Mutating a minibinder against a nucleotidyltransferase domain protein

The target is a polymerase beta nucleotidyltransferase domain-containing protein from Alphaproteobacteria.

Target sequence: MTVWLRAAMAGATANLQTAFLFGSAIDPKAVARDIDIVLVTKEGAGEKGWHAIRDWRDRLAVDFEERFHMPLSAMVVTPSEWAEIDGVVVREREVLI

Starting binder: MSEKEKEKLTKRISRELEGISERDIKKIVEKAEKEGILKAIEKYQGKLPRKEYIKLMKLLYNP

A model of the two together, with the target as the first chain:
Amino acid sequence: MTVWLRAAMAGATANLQTAFLFGSAIDPKAVARDIDIVLVTKEGAGEKGWHAIRDWRDRLAVDFEERFHMPLSAMVVTPSEWAEIDGVVVREREVLI
Amino acid sequence: MSEKEKEKLTKRISRELEGISERDIKKIVEKAEKEGILKAIEKYQGKLPRKEYIKLMKLLYNP
């Protein structure tokens, strides 16, 4: 699962600064119902880069659910938005890229 | 989450957000418990101003 996700991130590196896995998927006591990911765009990616990451994310979610039979949800944020949620929304995490 | 806790969260979110009804917030809270927070709010990305969307996210992850 994580290995597959990291490999998929290689296709998005032009506009993607970092990505984290978080939520129930990384809680060893939880039964994961879905996979939660945050995708942080590069500084200066602009509106076009943001939309490109969202389009890529939509395809990723389809491919992931097809392979693993589990929904994938990913939020796309700018670096300034990431600063607002880092440590508040996303706490425990695993680095994808 | 108990029904009492969900109602308290619904009312708190309703007070702090604009552009979304308490009825819809209740549905979001219910769906978030059943299917996960990101799944519950996904359709609101682009419908709410980004600041309101981030605030909704913060409230759901920090009830």

All structures and outcomes here are computational predictions, not measurements.

1. Do Lys39Arg and Ile54Tyr raise, lower or preserve predicted binding? Result: They lower it, and no reliable complex emerges. Binder Ile54, in helix 4, rests against target Glu81 and Ile85, while Lys39, in helix 3, only grazes target Asp34 and Ser73. Tyrosine may be too bulky here, though either mutation could be responsible. The start remains the working design.

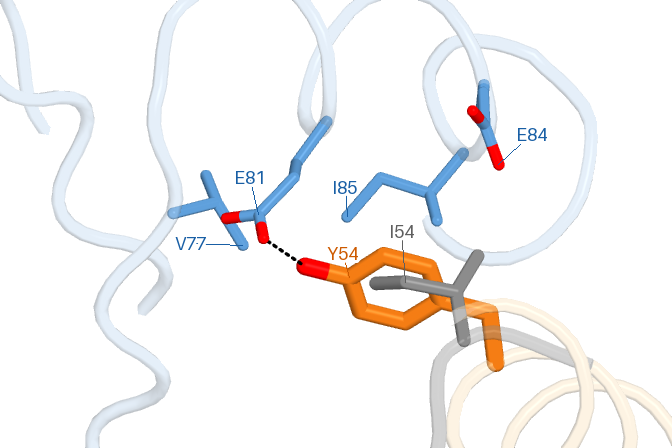
Ile54Tyr near target Val77, Glu81, Glu84 and Ile85, with the old side chain gray, the new one orange and target residues blue. Only one of the repeated predictions is pictured each time, with dashes for its possible hydrogen bonds; some don't hold up in repeat predictions, and the text doesn't count them.

2. Is the Lys51Asn mutant predicted to be a stronger binder? Result: No, it scores about as well and is not kept. Neither side chain at this helix 4 position touches the target consistently.

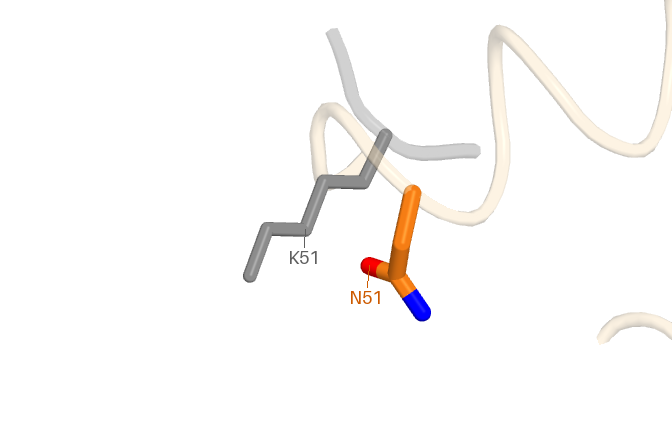
Lys51Asn, with no target residue near enough to draw.

3. Do Arg50Glu and Tyr61Trp compromise predicted binding relative to the working design? Result: Yes, and both are dropped. No dependable pose is found. In helix 4, binder Arg50 pairs with target Glu47 and lies against Trp50, while Tyr61 meets target Val89. Charge reversal could create repulsion, or tryptophan could crowd its site.

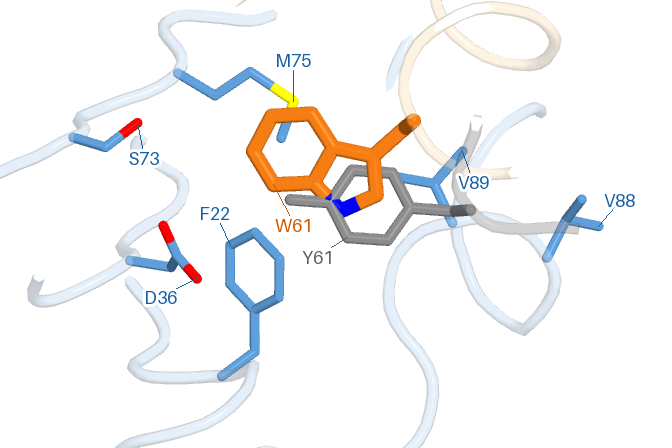
Tyr61Trp near target Phe22, Asp36, Met75 and Val89.

4. Does Lys34His make the binder bind better in the model? Result: No, predicted binding stays about the same, so lysine stays. This helix 2 position makes no lasting target contact with either residue.

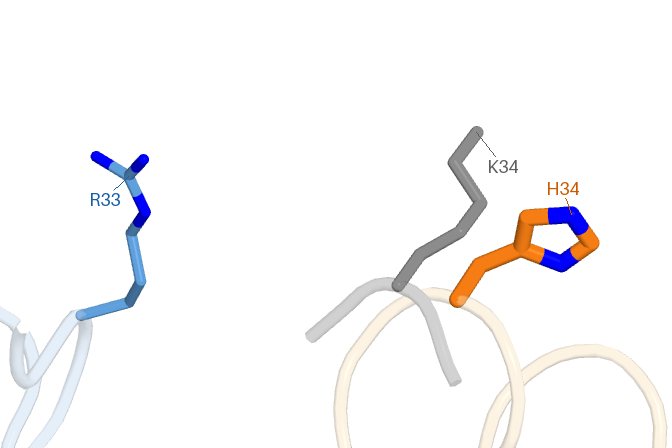
Lys34His near target Arg33.

5. Does Arg50Tyr raise, lower or preserve predicted binding? Result: It preserves it and is not adopted. Tyrosine trades target Glu47 and Trp50 for packing against Glu81 and Glu84, and the binder shifts. Its Tyr61 gains a hydrogen bond to target Asp36, but its Leu38 leaves target Phe22 and its Met57 leaves target Met75. Gains and losses appear to cancel.

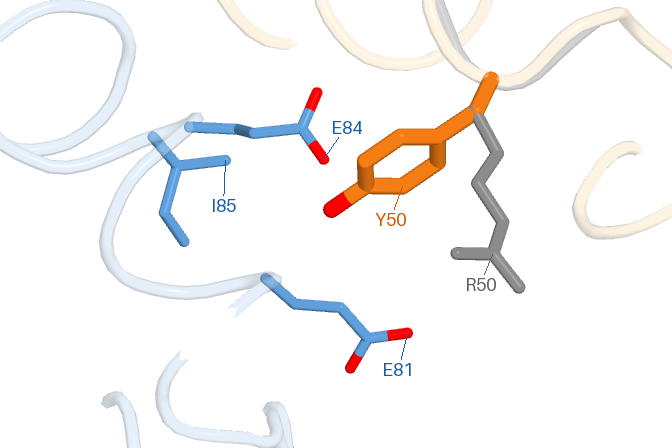
Arg50Tyr near target Glu81, Glu84 and Ile85, with the old binder overlaid on the new pose.

6. Is the Lys39Phe, Tyr61Glu mutant predicted to bind more strongly? Result: No, it is weaker and is discarded. The model cannot place it with confidence. Replacing binder Tyr61 swaps an aromatic ring for a charge beside hydrophobic target Val89, a plausible cost, but phenylalanine at the peripheral position 39 may also contribute.

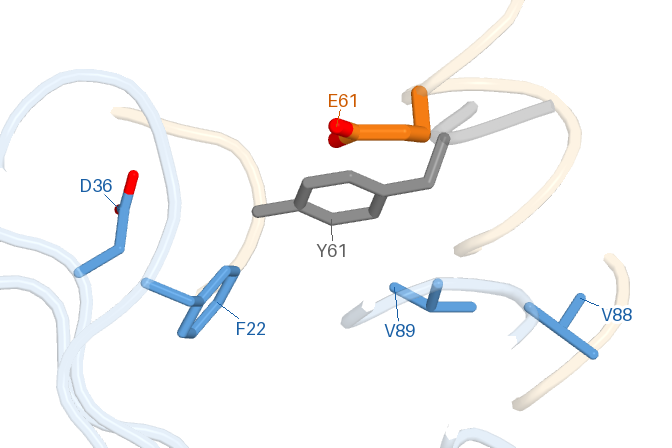
Tyr61Glu near target Phe22, Asp36, Val88 and Val89.

7. Do Glu33Asp and Leu38Glu compromise predicted binding? Result: Yes, and neither is kept. No convincing complex forms. Binder Glu33, in helix 2, has no stable contact, whereas Leu38, in helix 3, nestles against target Phe22, Asp36, Ser73 and Met75. Glutamate there would bury a charge beside an aspartate, making it the likelier cause.

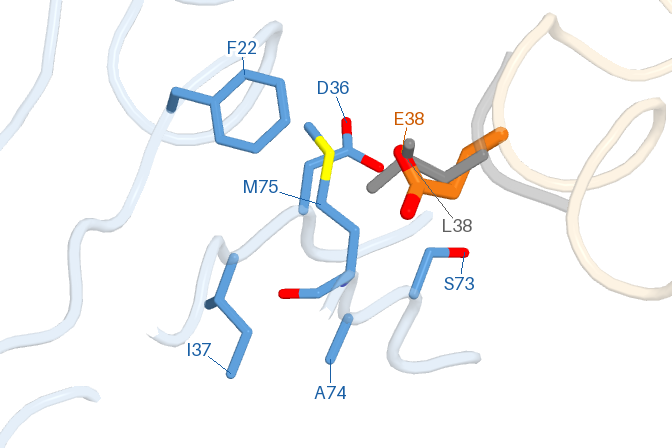
Leu38Glu near target Phe22, Asp36, Ser73 and Met75.

8. Do Glu33Val and Asn62Tyr improve binding in the model? Result: No, predicted binding is worse, and both are set aside. The pose becomes uncertain. Binder Asn62, in the terminal loop, hydrogen-bonds to target Arg91 and the backbone of Val88. Tyrosine probably cannot reproduce that geometry, though an effect of Val33 is not excluded.

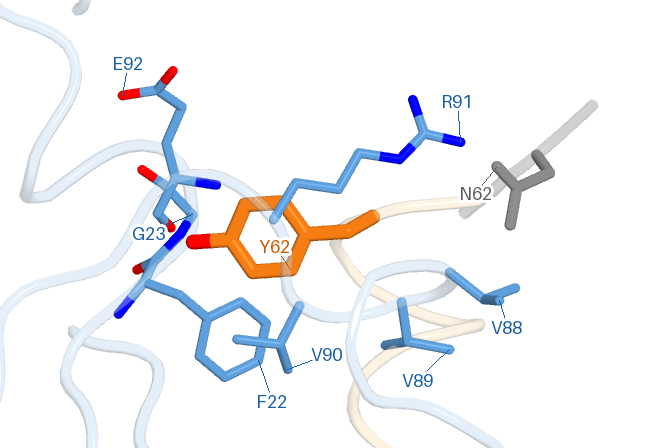
Asn62Tyr near target Val88, Val89 and Arg91, with the mutant overlaid on the earlier pose.

9. Does Lys34Asp raise, lower or preserve predicted binding? Result: It preserves it, and the working design is unchanged. Binder position 34 again lacks a persistent partner, which probably explains why even charge reversal matters little.

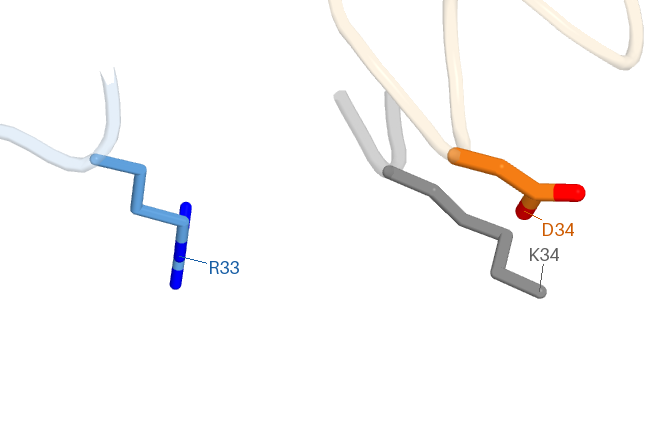
Lys34Asp near target Arg33.

10. Is the Met57Leu mutant predicted to be a stronger binder? Result: Yes, and it becomes the working design. In helix 4, leucine keeps methionine's contact with target Met75 but loses Val89. Binder Gln45 also loses its hydrogen bond to target Arg57, and binder Glu42 approaches the like-charged target Asp58. These contacts do not explain the gain, though leucine's lower flexibility might help.

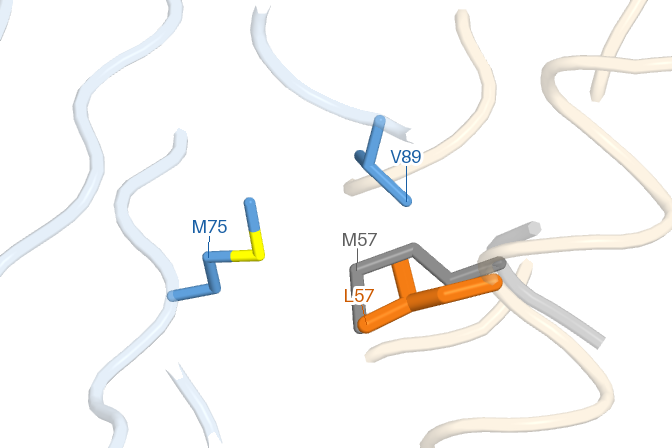
Met57Leu near target Met75 and Val89.

11. Do Lys43Pro and Gly46Asp compromise predicted binding? Result: No, they bring a large improvement, and both join the working design. Neither helix 3 position had a regular target contact, and Pro43 still has none, but Asp46 forms a salt bridge with target Arg54. Binder Arg50 switches from target Glu47 to Glu81 and hydrogen-bonds to the Val76 backbone, while binder Gln45 leaves that backbone and target Trp50. The new pairings may help, as may proline's rigidity, but the mutations are not separated.

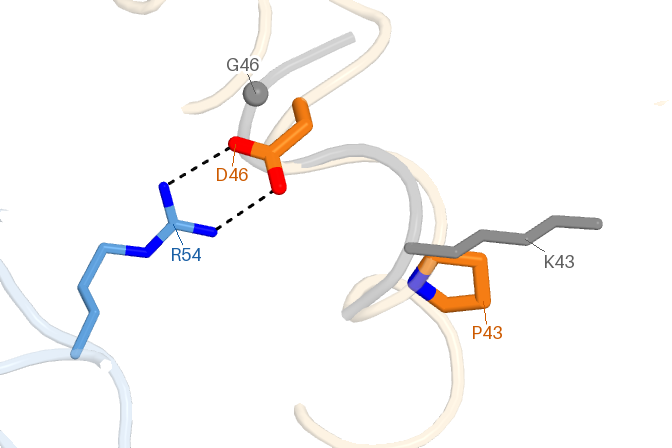
Gly46Asp and Lys43Pro, shown with target Arg54.

12. Do Leu38Phe and Leu57Ile improve binding in the model? Result: No, predicted binding is far worse, and both leucines stay. Phe38 reaches additional target residues, Ile37 and Val38, while Ile57 loses target Val89, which Leu57 touches in the working design. Binder Tyr61 leaves target Phe22, and binder Asn62 loses its bond to the Val88 backbone. The larger ring or the beta-branched isoleucine may pry this end of the interface loose.

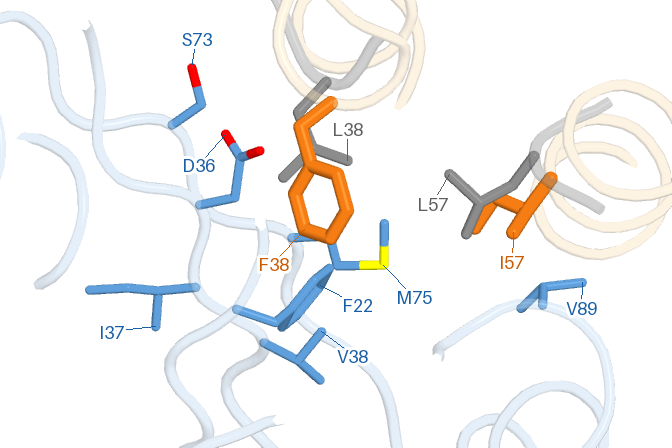
Leu38Phe and Leu57Ile near target Phe22, Ile37, Val38, Met75 and Val89.

13. Do Glu18Ser and Gln45Glu raise, lower or preserve predicted binding? Result: They raise it, and both are carried forward. Binder Gln45, in helix 3, hydrogen-bonds to target Arg57 in the working design, whereas glutamate forms salt bridges with both Arg54 and Arg57 and lies against Arg54. This charge match is the likely source, since loop position 18 makes no consistent contact before or after.

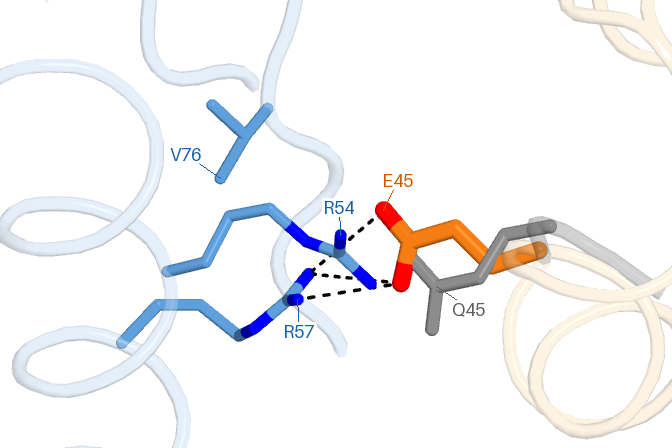
Gln45Glu near target Arg54, Arg57 and Val76.

14. Is the Glu45Lys, Lys58Ala mutant predicted to be a stronger binder? Result: No, it is far weaker and is rejected. Lys45 loses the target arginines, which probably repel it. In helix 4, Ala58 touches target Val88 and Val89 but cannot keep lysine's salt bridge with Glu84. The binder shifts, parting its Asp46 from target Arg54 and its Leu38 from target Phe22 and Asp36. Both mutations may contribute.

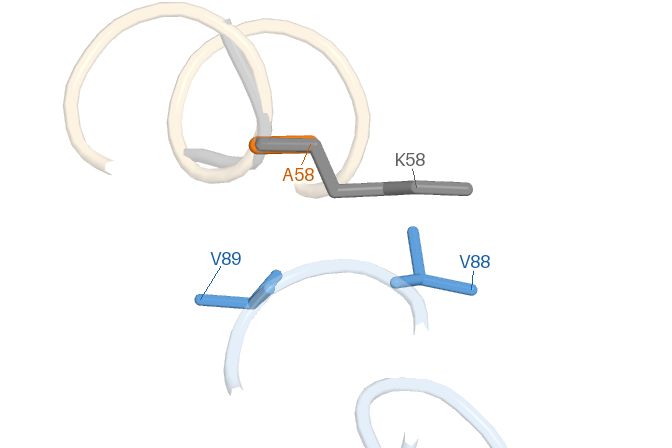
Lys58Ala near target Val88 and Val89, with the old binder overlaid on the new pose.

15. Do Glu35Gln and Arg50Lys compromise predicted binding? Result: Yes, so neither is retained. Binder position 35, in helix 2, only brushes target Asp34 either way. Lys50 keeps the links to target Glu81 and the Val76 backbone but loses Trp50, and binder Glu45 stops packing against target Arg54. Arginine's flat guanidinium group may suit the tryptophan ring better.

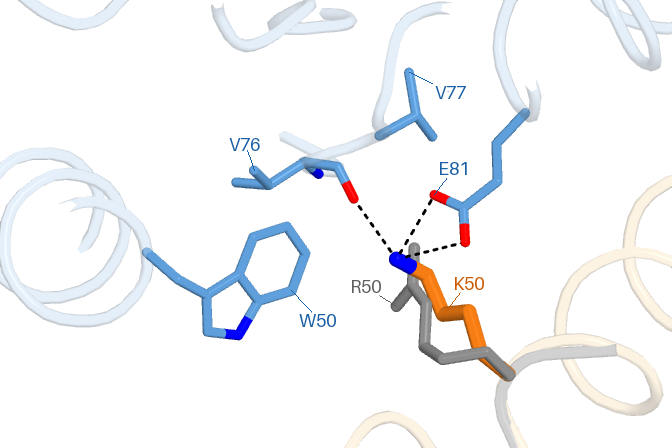
Arg50Lys near target Trp50, Val76, Val77 and Glu81.

16. Do Glu35Ala and Arg50Lys improve binding in the model? Result: No, predicted binding is worse, and the working design stands. Ala35 remains marginal and Lys50 again misses target Trp50. Binder Glu45 loses its packing against target Arg54, as does binder Ile54 against target Glu81. The repeat implicates Lys50, although Glu35 is replaced both times.

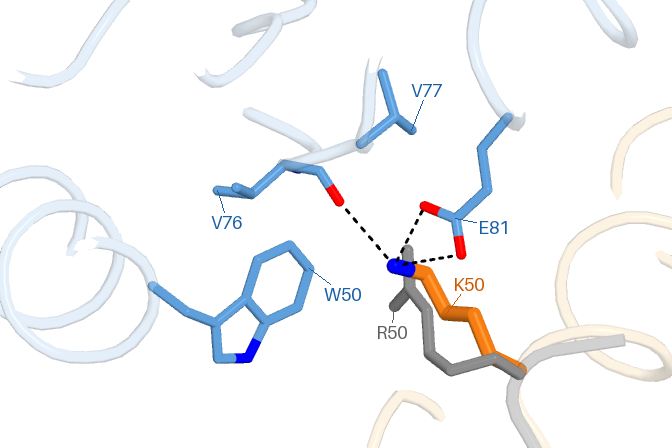
Arg50Lys near target Trp50, Val76, Val77 and Glu81.

17. Do Glu35Lys and Asp46Leu raise, lower or preserve predicted binding? Result: They preserve it and are not adopted. Lys35 still only skims target Asp34. Leu46 gives up the salt bridge but lies against target Trp50 and Arg54, suggesting that hydrophobic contact can stand in for charge pairing here.

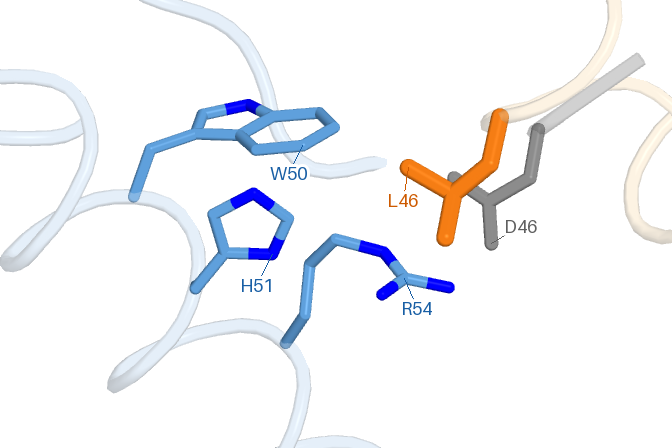
Asp46Leu near target Trp50, His51 and Arg54.

18. Is the Glu45Val, Asp46Ile mutant predicted to be a stronger binder? Result: No, it scores about as well and is not kept. Both new side chains settle against target Trp50 and give up the salt bridges. Binder Glu42 takes over pairing with target Arg54 and Arg57, and binder Ile54 gains target Ile85, which may compensate.

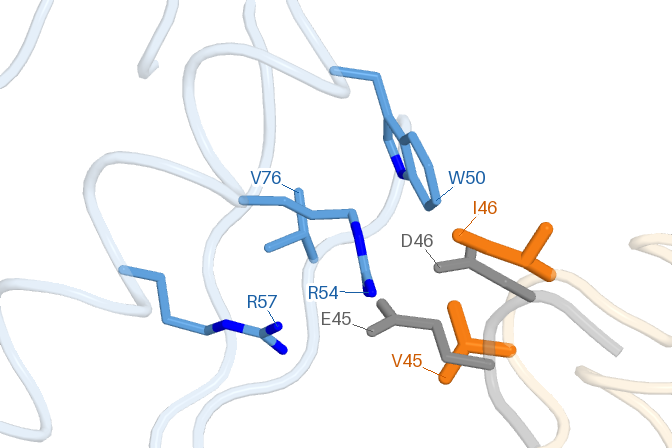
Glu45Val and Asp46Ile near target Trp50, Arg54, Arg57 and Val76.

The best design overall is mutant 13, which carries Glu18Ser, Lys43Pro, Gln45Glu, Gly46Asp and Met57Leu. It has a confidently modelled interface and is predicted to bind far better than the start.

Final binder: MSEKEKEKLTKRISRELSGISERDIKKIVEKAEKEGILKAIEPYEDKLPRKEYIKLLKLLYNP

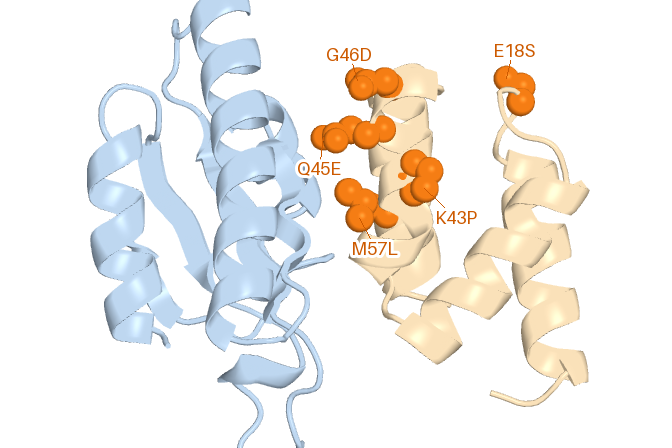
The final complex, with the target pale blue, the binder pale orange and side chains that differ from the start as orange spheres.

What does this target want from a binder? The predictions favor leucine at binder positions 38 and 57, against the target surface around Met75. They favor an acidic side chain facing target Arg54 and Arg57, supplied by Glu45 with help from Asp46. Hydrophobic residues at 45 and 46 do about as well when they reach target Trp50 and an acid such as binder Glu42 serves the arginines. Pro43 accompanies the largest gain, though its own role is unresolved.

Along binder helix 4 and the final loop, the predictions favor keeping Arg50 for target Trp50, Val76 and Glu81, Ile54 against Glu81 and Glu84, and Lys58 paired with Glu84. Binder Tyr61 supplies a ring for target Phe22 and Val89, and Asn62 a small polar group for Val88 and Arg91. Binder positions 34 and 51 tolerate the changes tried.

The predictions disfavor mutants with an acid at binder position 38, 50 or 61, lysine at 45 or 50, larger aromatics at 38, 54, 61 or 62, isoleucine at 57 or alanine at 58. Each of these warnings comes from paired mutations, so the blame on any single residue remains an inference.